# Fitting a minibinder to DNA polymerase III subunit chi

The surface covered by this binder runs from the end of a helix, through an acidic loop and a short strand, into a second loop. It mixes aromatic and aliphatic side chains with charged ones. The target is DNA polymerase III subunit chi from Burkholderiales, and the binder has 63 residues and three helices. Nothing here is measured: every structure and every effect on binding is a model's prediction.

Target sequence: MTATRVDFHTQVNDKIHYSCRLIRKARAANCRIIVLIDNQEQAKILDQALWSLSDADFLPHLMLNDPLARHTPILIATEINQDQELPHRDLLLNLSHQVPVNFAEFNRVIEVVAKEERDAAEARLRFRQYQQFGVKPSHTIASTT

Starting binder: MSKRKRKYTAEEISEVIDKFPDKFEKLKNKYFKGVKTAEAKKRNFELYKDQAIKEAEEYLDKQ

Each trial makes replacements in the running best, initially the starting binder. They carry forward only when the variant becomes the new running best.

## Around the target's two loops

The first trial changes Tyr48 to Gly and Lys49 to Pro in the binder's third helix. Both original residues touch target Leu68, and the lysine also meets Leu62 and forms a salt bridge with Asp66. Would one anticipate this variant to bind less well than the running best? Yes, it is predicted to bind far less well, and the model cannot place the binder reliably. Glycine and proline both tend to destabilize helices, so the fold may suffer along with the contacts.

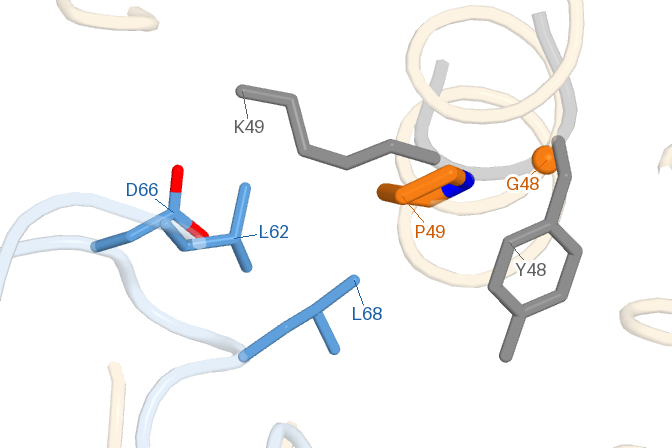
Lys49 to Pro and Tyr48 to Gly near target Leu62, Asp66 and Leu68, with old side chains gray, new ones orange and target residues blue. The close-ups each come from a single predicted structure, whose polar contacts are dashed; some don't hold up in repeat predictions, and the text doesn't count them.

Binder Ala10 rests on target Pro67, while binder Lys41 hydrogen bonds to the backbone of target Asp55 and Asp57. Will Ala10 to Arg and Lys41 to Tyr let the binder engage more strongly? No, less strongly, by prediction, and its placement is uncertain. Arginine may crowd the proline, or tyrosine may be a poor substitute for an amine beside an acidic loop.

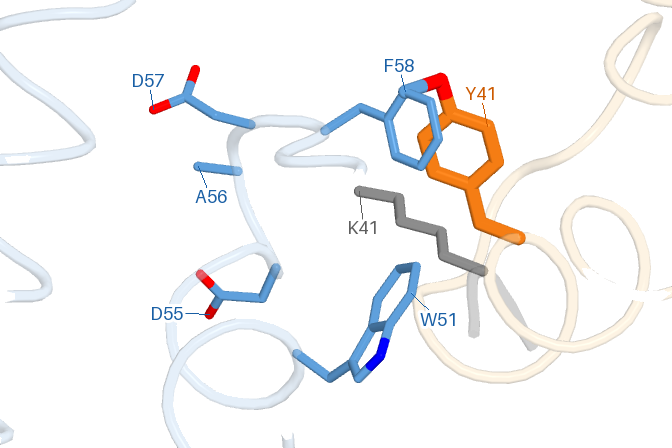
Lys41 to Tyr beside target Trp51 and the stretch from Asp55 to Phe58.

Binder Arg6, in the opening loop, only grazes target Pro67, and Glu15, in the first helix, hardly reaches target Arg70. Would a variant with Arg6 to Tyr and Glu15 to Asp bind less well? No, it is predicted to bind better, and it becomes the running best. Tyr6 lies against Pro67, and Asp15 forms a salt bridge with Arg70. Aromatic rings pair well with proline, and the shorter acid may position its charge better; either could explain the gain.

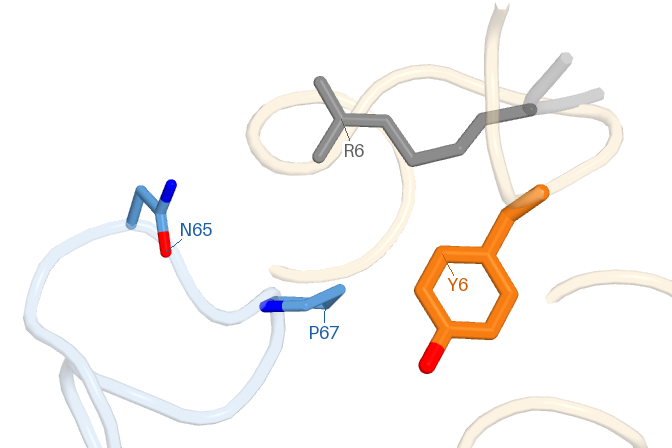
Arg6 to Tyr near target Asn65 and Pro67.

Suppose someone swaps Lys49 to Tyr and Gln51 to Glu. The lysine touches target Leu68 and pairs with Asp66, while the glutamine has no lasting contact. Would that be an upgrade for binding? No, the model sees a large downgrade. Tyr49 touches target Leu62, Asp66 and Leu68 and hydrogen bonds to Asp66, while Glu51 stays out of contact. Binder Lys41 gains contacts, but Ala38 loses its bond to target Asp55 and Tyr48 leaves target Leu68. Trading a positive charge away while adding a negative one may be costly near this acidic surface.

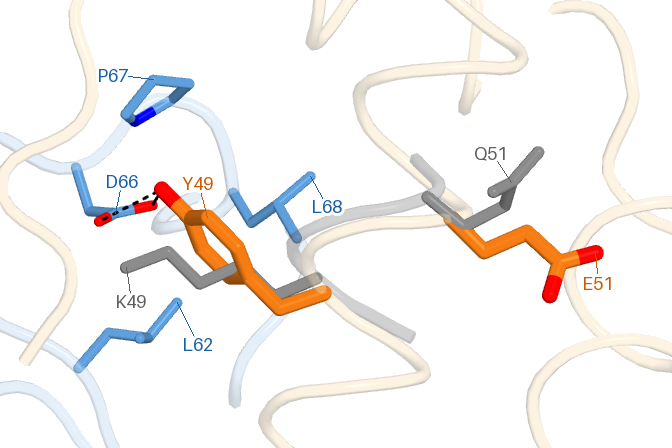
Lys49 to Tyr and Gln51 to Glu, with target Leu62, Asp66, Pro67 and Leu68.

In the third helix, Ala38 makes a backbone hydrogen bond with target Asp55, and Lys42 lies along target Trp51. Would Ala38 to Gly with Lys42 to Gln be expected to bind less well? Yes, the model predicts that it would. Gln42 keeps the tryptophan contact and hydrogen bonds to target Gln48, but Gly38 loses the Asp55 bond and merely brushes Trp51. A looser helix or the missing positive charge could outweigh the new bond.

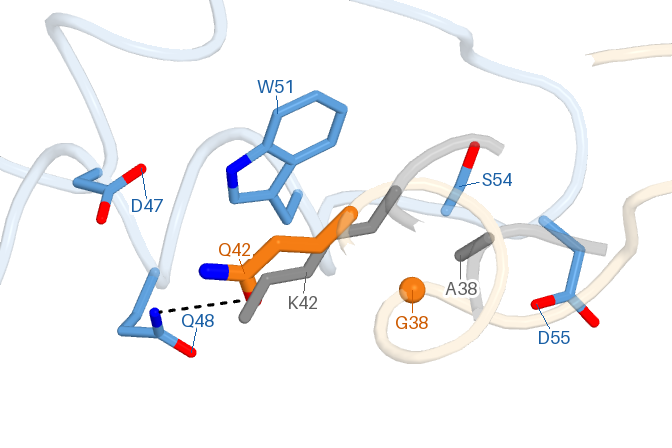
Ala38 to Gly and Lys42 to Gln near target Asp47, Gln48, Trp51, Ser54 and Asp55.

## From Asp66 to His71 on the target

Binder Ile17 touches target Leu68 and His71, and Lys49 still meets Leu68 and pairs with Asp66. Will Ile17 to Val with Lys49 to Tyr give stronger engagement? Yes, stronger in the model, and this becomes the running best. Val17 keeps only the His71 contact. Tyr49 again covers Leu62, Asp66 and Leu68, with a ring suited to the leucines and a hydroxyl suited to the aspartate. Binder Tyr48 leaves target Leu68, while binder Met1 reaches target Asp47 and Met63. Since the same tyrosine fared badly before, its partner evidently matters: Glu51 may hurt, Val17 may help, or both.

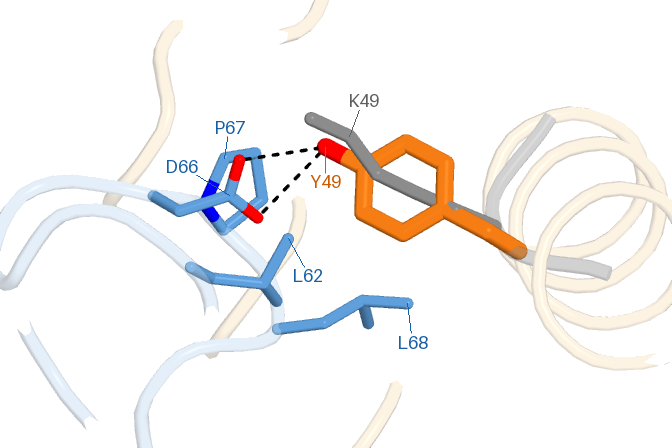
Lys49 to Tyr among target Leu62, Asp66, Pro67 and Leu68.

Binder Tyr6 and Ile53 both touch target Pro67, and Ile53 also meets Leu68. Would Tyr6 to Ile with Ile53 to Met bind less well? Yes, less well is the prediction. Met53 preserves both contacts, but Ile6 finds no stable partner. Binder Met1 also loses target Asp47, and binder Ser14 loses a hydrogen bond to target Arg70. The ring at position 6 may help hold the opening loop in place.

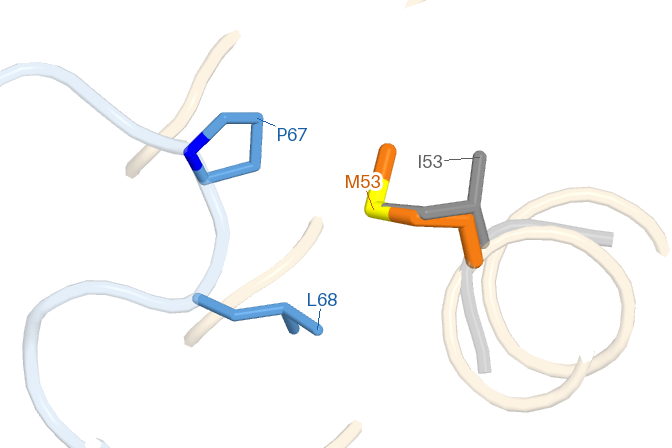
Ile53 to Met beside target Pro67 and Leu68.

Suppose someone restores two starting residues, with Asp15 to Glu and Val17 to Ile. At present the aspartate pairs with target Arg70 and the valine touches His71. Is that an upgrade? No, a predicted downgrade. Ile17 regains target Leu68, but Glu15 scarcely reaches Arg70, which pairs with binder Glu11 instead. Binder Met1 slips off target Asp47. At least one of the shorter side chains apparently fits better, although each differs by just one carbon.

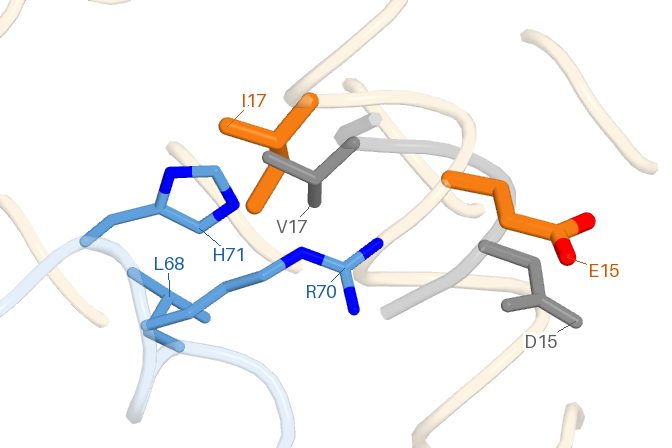
Val17 to Ile and Asp15 to Glu near target Leu68, Arg70 and His71.

## The target's hydrophobic side chains and their neighbours

Binder Phe45 spans target Trp51, Pro60 and Leu62, while Tyr6 rests on Pro67. Would Tyr6 to Arg with Phe45 to Ser be expected to bind less well? Yes, the predicted binding is weaker. Arg6 still touches Pro67, but Ser45 reaches only Trp51. The binder shifts, gaining contacts with target Phe58, Pro60 and Leu68 through other residues while its Met1 comes away. Serine is probably too small and polar to fill the ring's space.

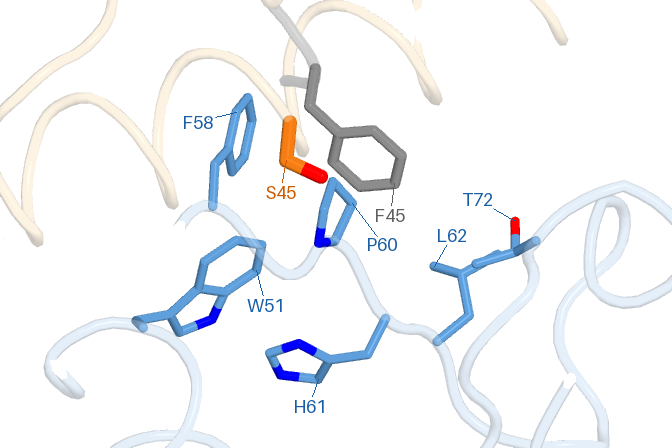
Phe45 to Ser amid target Trp51, Phe58, Pro60, His61, Leu62 and Thr72.

Binder Ala38 now only skims target Asp55, and Tyr6 remains against Pro67. Will Tyr6 to Asn and Ala38 to Asp strengthen engagement? No, it is predicted to be much weaker. Asn6 has no persistent contact, and Asp38 sits at the edge of target Asp57. Binder Met1 and Ser14 lose their hydrogen bonds to target Asp47 and Arg70, respectively. Repulsion from the acidic loop may compound the loss of the ring.

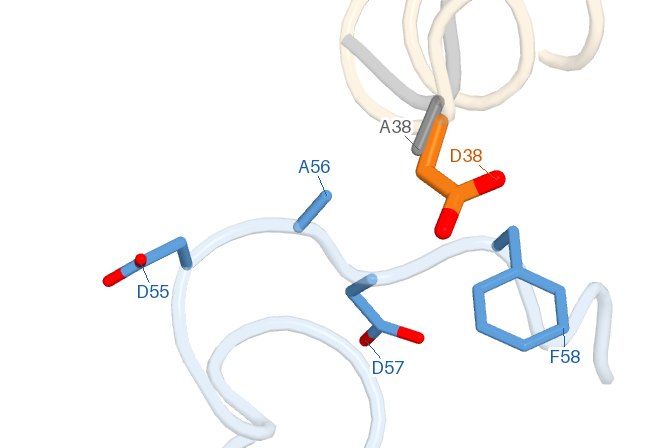
Ala38 to Asp next to target Asp55, Ala56, Asp57 and Phe58.

In the first helix, Ile13 touches target Pro67 and Val17 touches His71. Would Ile13 to Met with Val17 to Arg bind less well? Yes, far less well according to the model, which finds no dependable arrangement for the pair of proteins. Longer side chains may not fit here, and arginine would bring positive charge close to target Arg70.

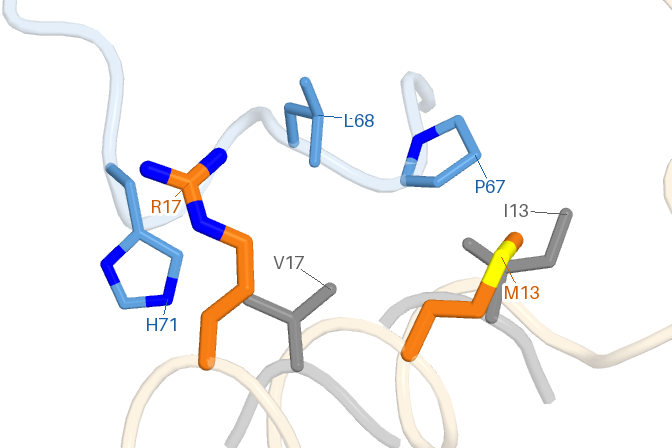
Val17 to Arg and Ile13 to Met near target Pro67, Leu68 and His71.

Suppose someone tries Val17 to Ala and Phe45 to Met, where the valine meets target His71 and the phenylalanine spans Trp51, Pro60 and Leu62. Would binding get an upgrade? No, a large downgrade is expected. Both new residues keep those partners, so their contacts alone do not explain it. Elsewhere, new contacts form with target Pro67 and Leu68, while binder Met1 and Ser14 lose their bonds to target Asp47 and Arg70. Smaller or more flexible side chains may fill the same sites less snugly.

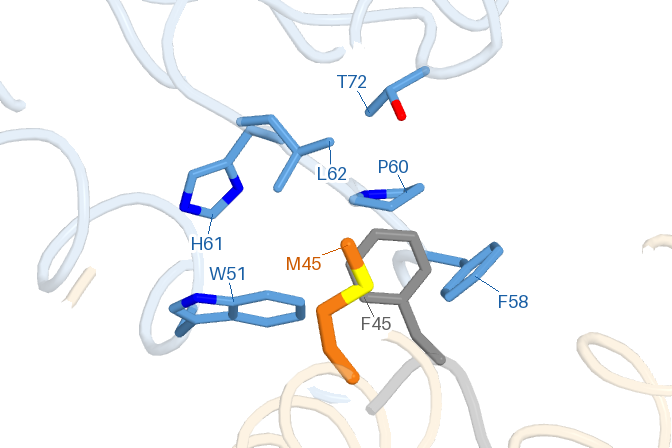
Phe45 to Met with target Trp51, Phe58, Pro60, His61, Leu62 and Thr72.

In the second helix, Lys28 grazes target His71 and Phe32 leans on target Phe58. Would Lys28 to Leu with Phe32 to Met be expected to bind less well? No, it is predicted to bind better, and the variant becomes the running best. Met32 keeps the Phe58 contact, and Leu28 just brushes that ring. The contacts change too little to explain the gain, though leucine and a pliable methionine may make a better hydrophobic cover.

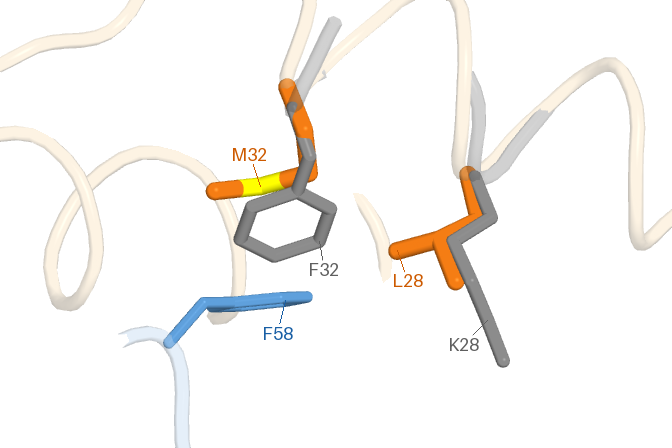
Phe32 to Met and Lys28 to Leu near target Phe58, with the old binder laid onto the new pose.

## Trp51 and the target's charged rim

Binder Asp15 pairs with target Arg70, and Lys42 lies along target Trp51. Will Asp15 to Glu and Lys42 to Val let the binder engage more strongly? No, much less strongly in the model. Glu15 again fails to keep the salt bridge. Val42 still touches Trp51, but valine suits helices less well and cannot offer an aromatic ring the long chain and positive charge of lysine, which may add to the cost.

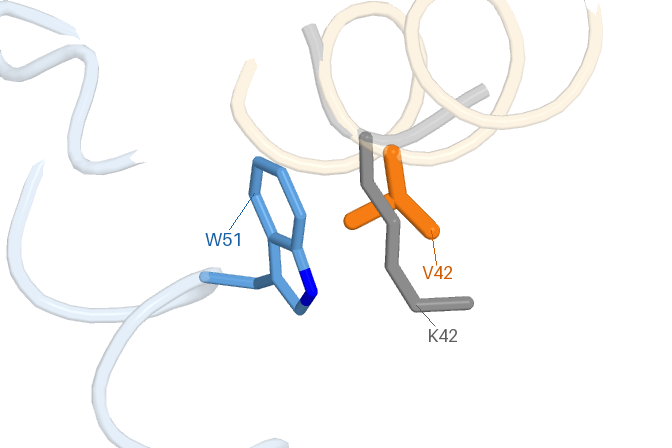
Lys42 to Val beside target Trp51.

Binder Asp18 forms a salt bridge with target Arg70 and a hydrogen bond with His71, while Lys42 covers Trp51. Would Asp18 to Asn with Lys42 to Gly bind less well? Yes, it is computed to bind far less well. Asn18 only skims His71, and Gly42 hardly meets Trp51. Binder Asp15 and Ala38 also lose their bonds to target Arg70 and Asp55, respectively. Weakening two separate anchors probably loosens the whole interface.

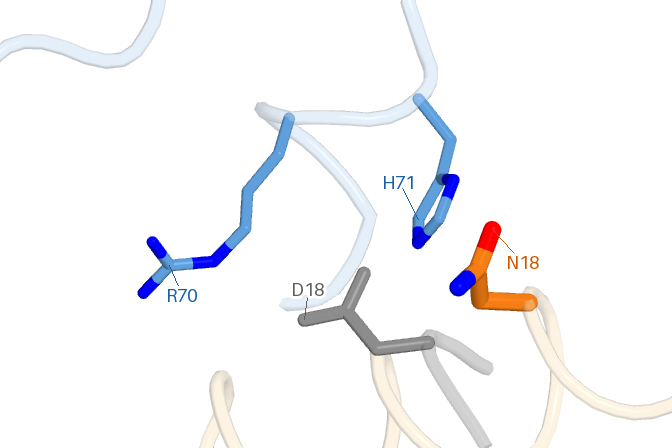
Asp18 to Asn near target Arg70 and His71.

Suppose someone swaps Met32 to Phe and Phe45 to Gln. Both current residues touch target Phe58, and Phe45 also spans Trp51, Pro60 and Leu62. Is this an upgrade? No, a steep predicted downgrade, with no trustworthy placement of the binder. Phe32 was tolerated in earlier designs, so suspicion falls mainly on putting a polar amide into a hydrophobic patch.

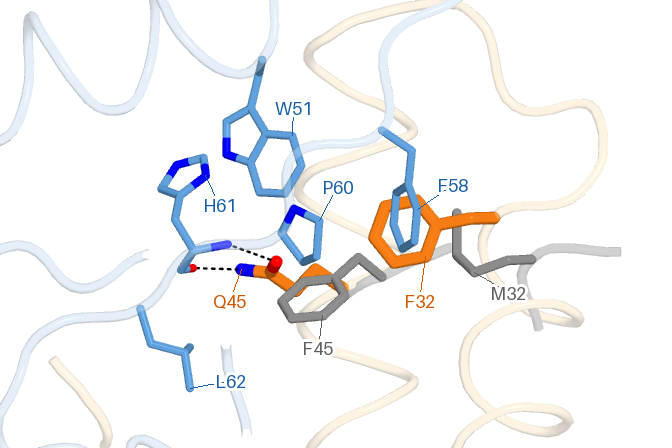
Phe45 to Gln and Met32 to Phe, with target Trp51, Phe58, Pro60, His61 and Leu62.

Binder Lys42 rests on target Trp51, and Tyr48 now only grazes target Leu68. Would Lys42 to Arg with Tyr48 to Asp be expected to bind less well? Yes, the predicted binding is much weaker. Arg42 keeps Trp51 and adds a salt bridge with target Asp47, while Asp48 holds no contact. The binder makes new contacts with target Leu68 and His71, but its Asp15 loses the bridge to Arg70 and its Asp18 the bond to His71. Tyr48 may support the binder's own fold, a job aspartate would do poorly.

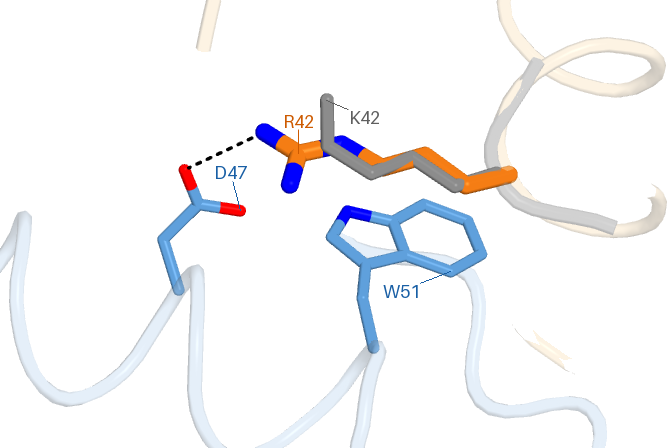
Lys42 to Arg near target Asp47 and Trp51.

## What this target wants

The overall best design carries Arg6 to Tyr, Glu15 to Asp, Ile17 to Val, Lys28 to Leu, Phe32 to Met and Lys49 to Tyr. It is predicted to bind far better than the starting binder, with a confidently modelled interface.

Final binder: MSKRKYKYTAEEISDVVDKFPDKFEKLLNKYMKGVKTAEAKKRNFELYYDQAIKEAEEYLDKQ

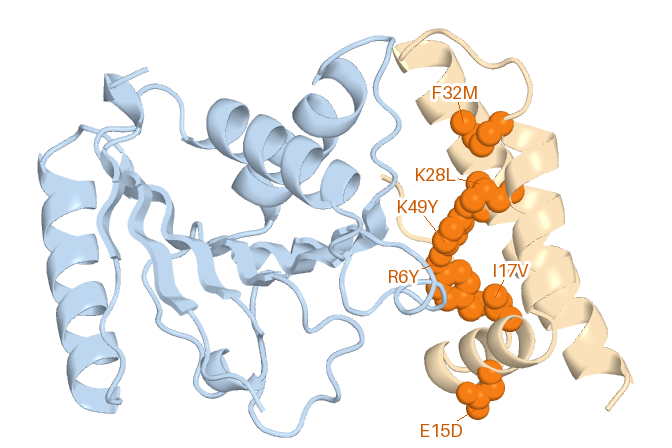
The whole final complex, with the target pale blue, the binder pale orange and side chains that differ from the start as orange spheres.

Because replacements come in pairs, preferences at single positions are inferences. The predictions favor a hydrophobic centre, with binder Phe45 across target Trp51, Phe58, Pro60 and Leu62, and binder Met32 beside Phe58. At the target's second loop, they favor binder Tyr6, Ala10 and Ile13 around Pro67, binder Tyr49 and Ile53 over Leu68, and a compact valine at binder position 17 against His71.

Around that centre, they favor complementary charge. Binder Asp15 and Asp18 pair with target Arg70, binder Lys41 bonds to the backbone of the acidic loop, and binder Lys42 lies along target Trp51.

They disfavor variants that give up the ring at binder position 6 or 45, lengthen Asp15, replace Lys42, or put glycine, proline or extra acids into the third helix. A new hydrogen bond or salt bridge is no guarantee of better predicted binding when established contacts are lost elsewhere.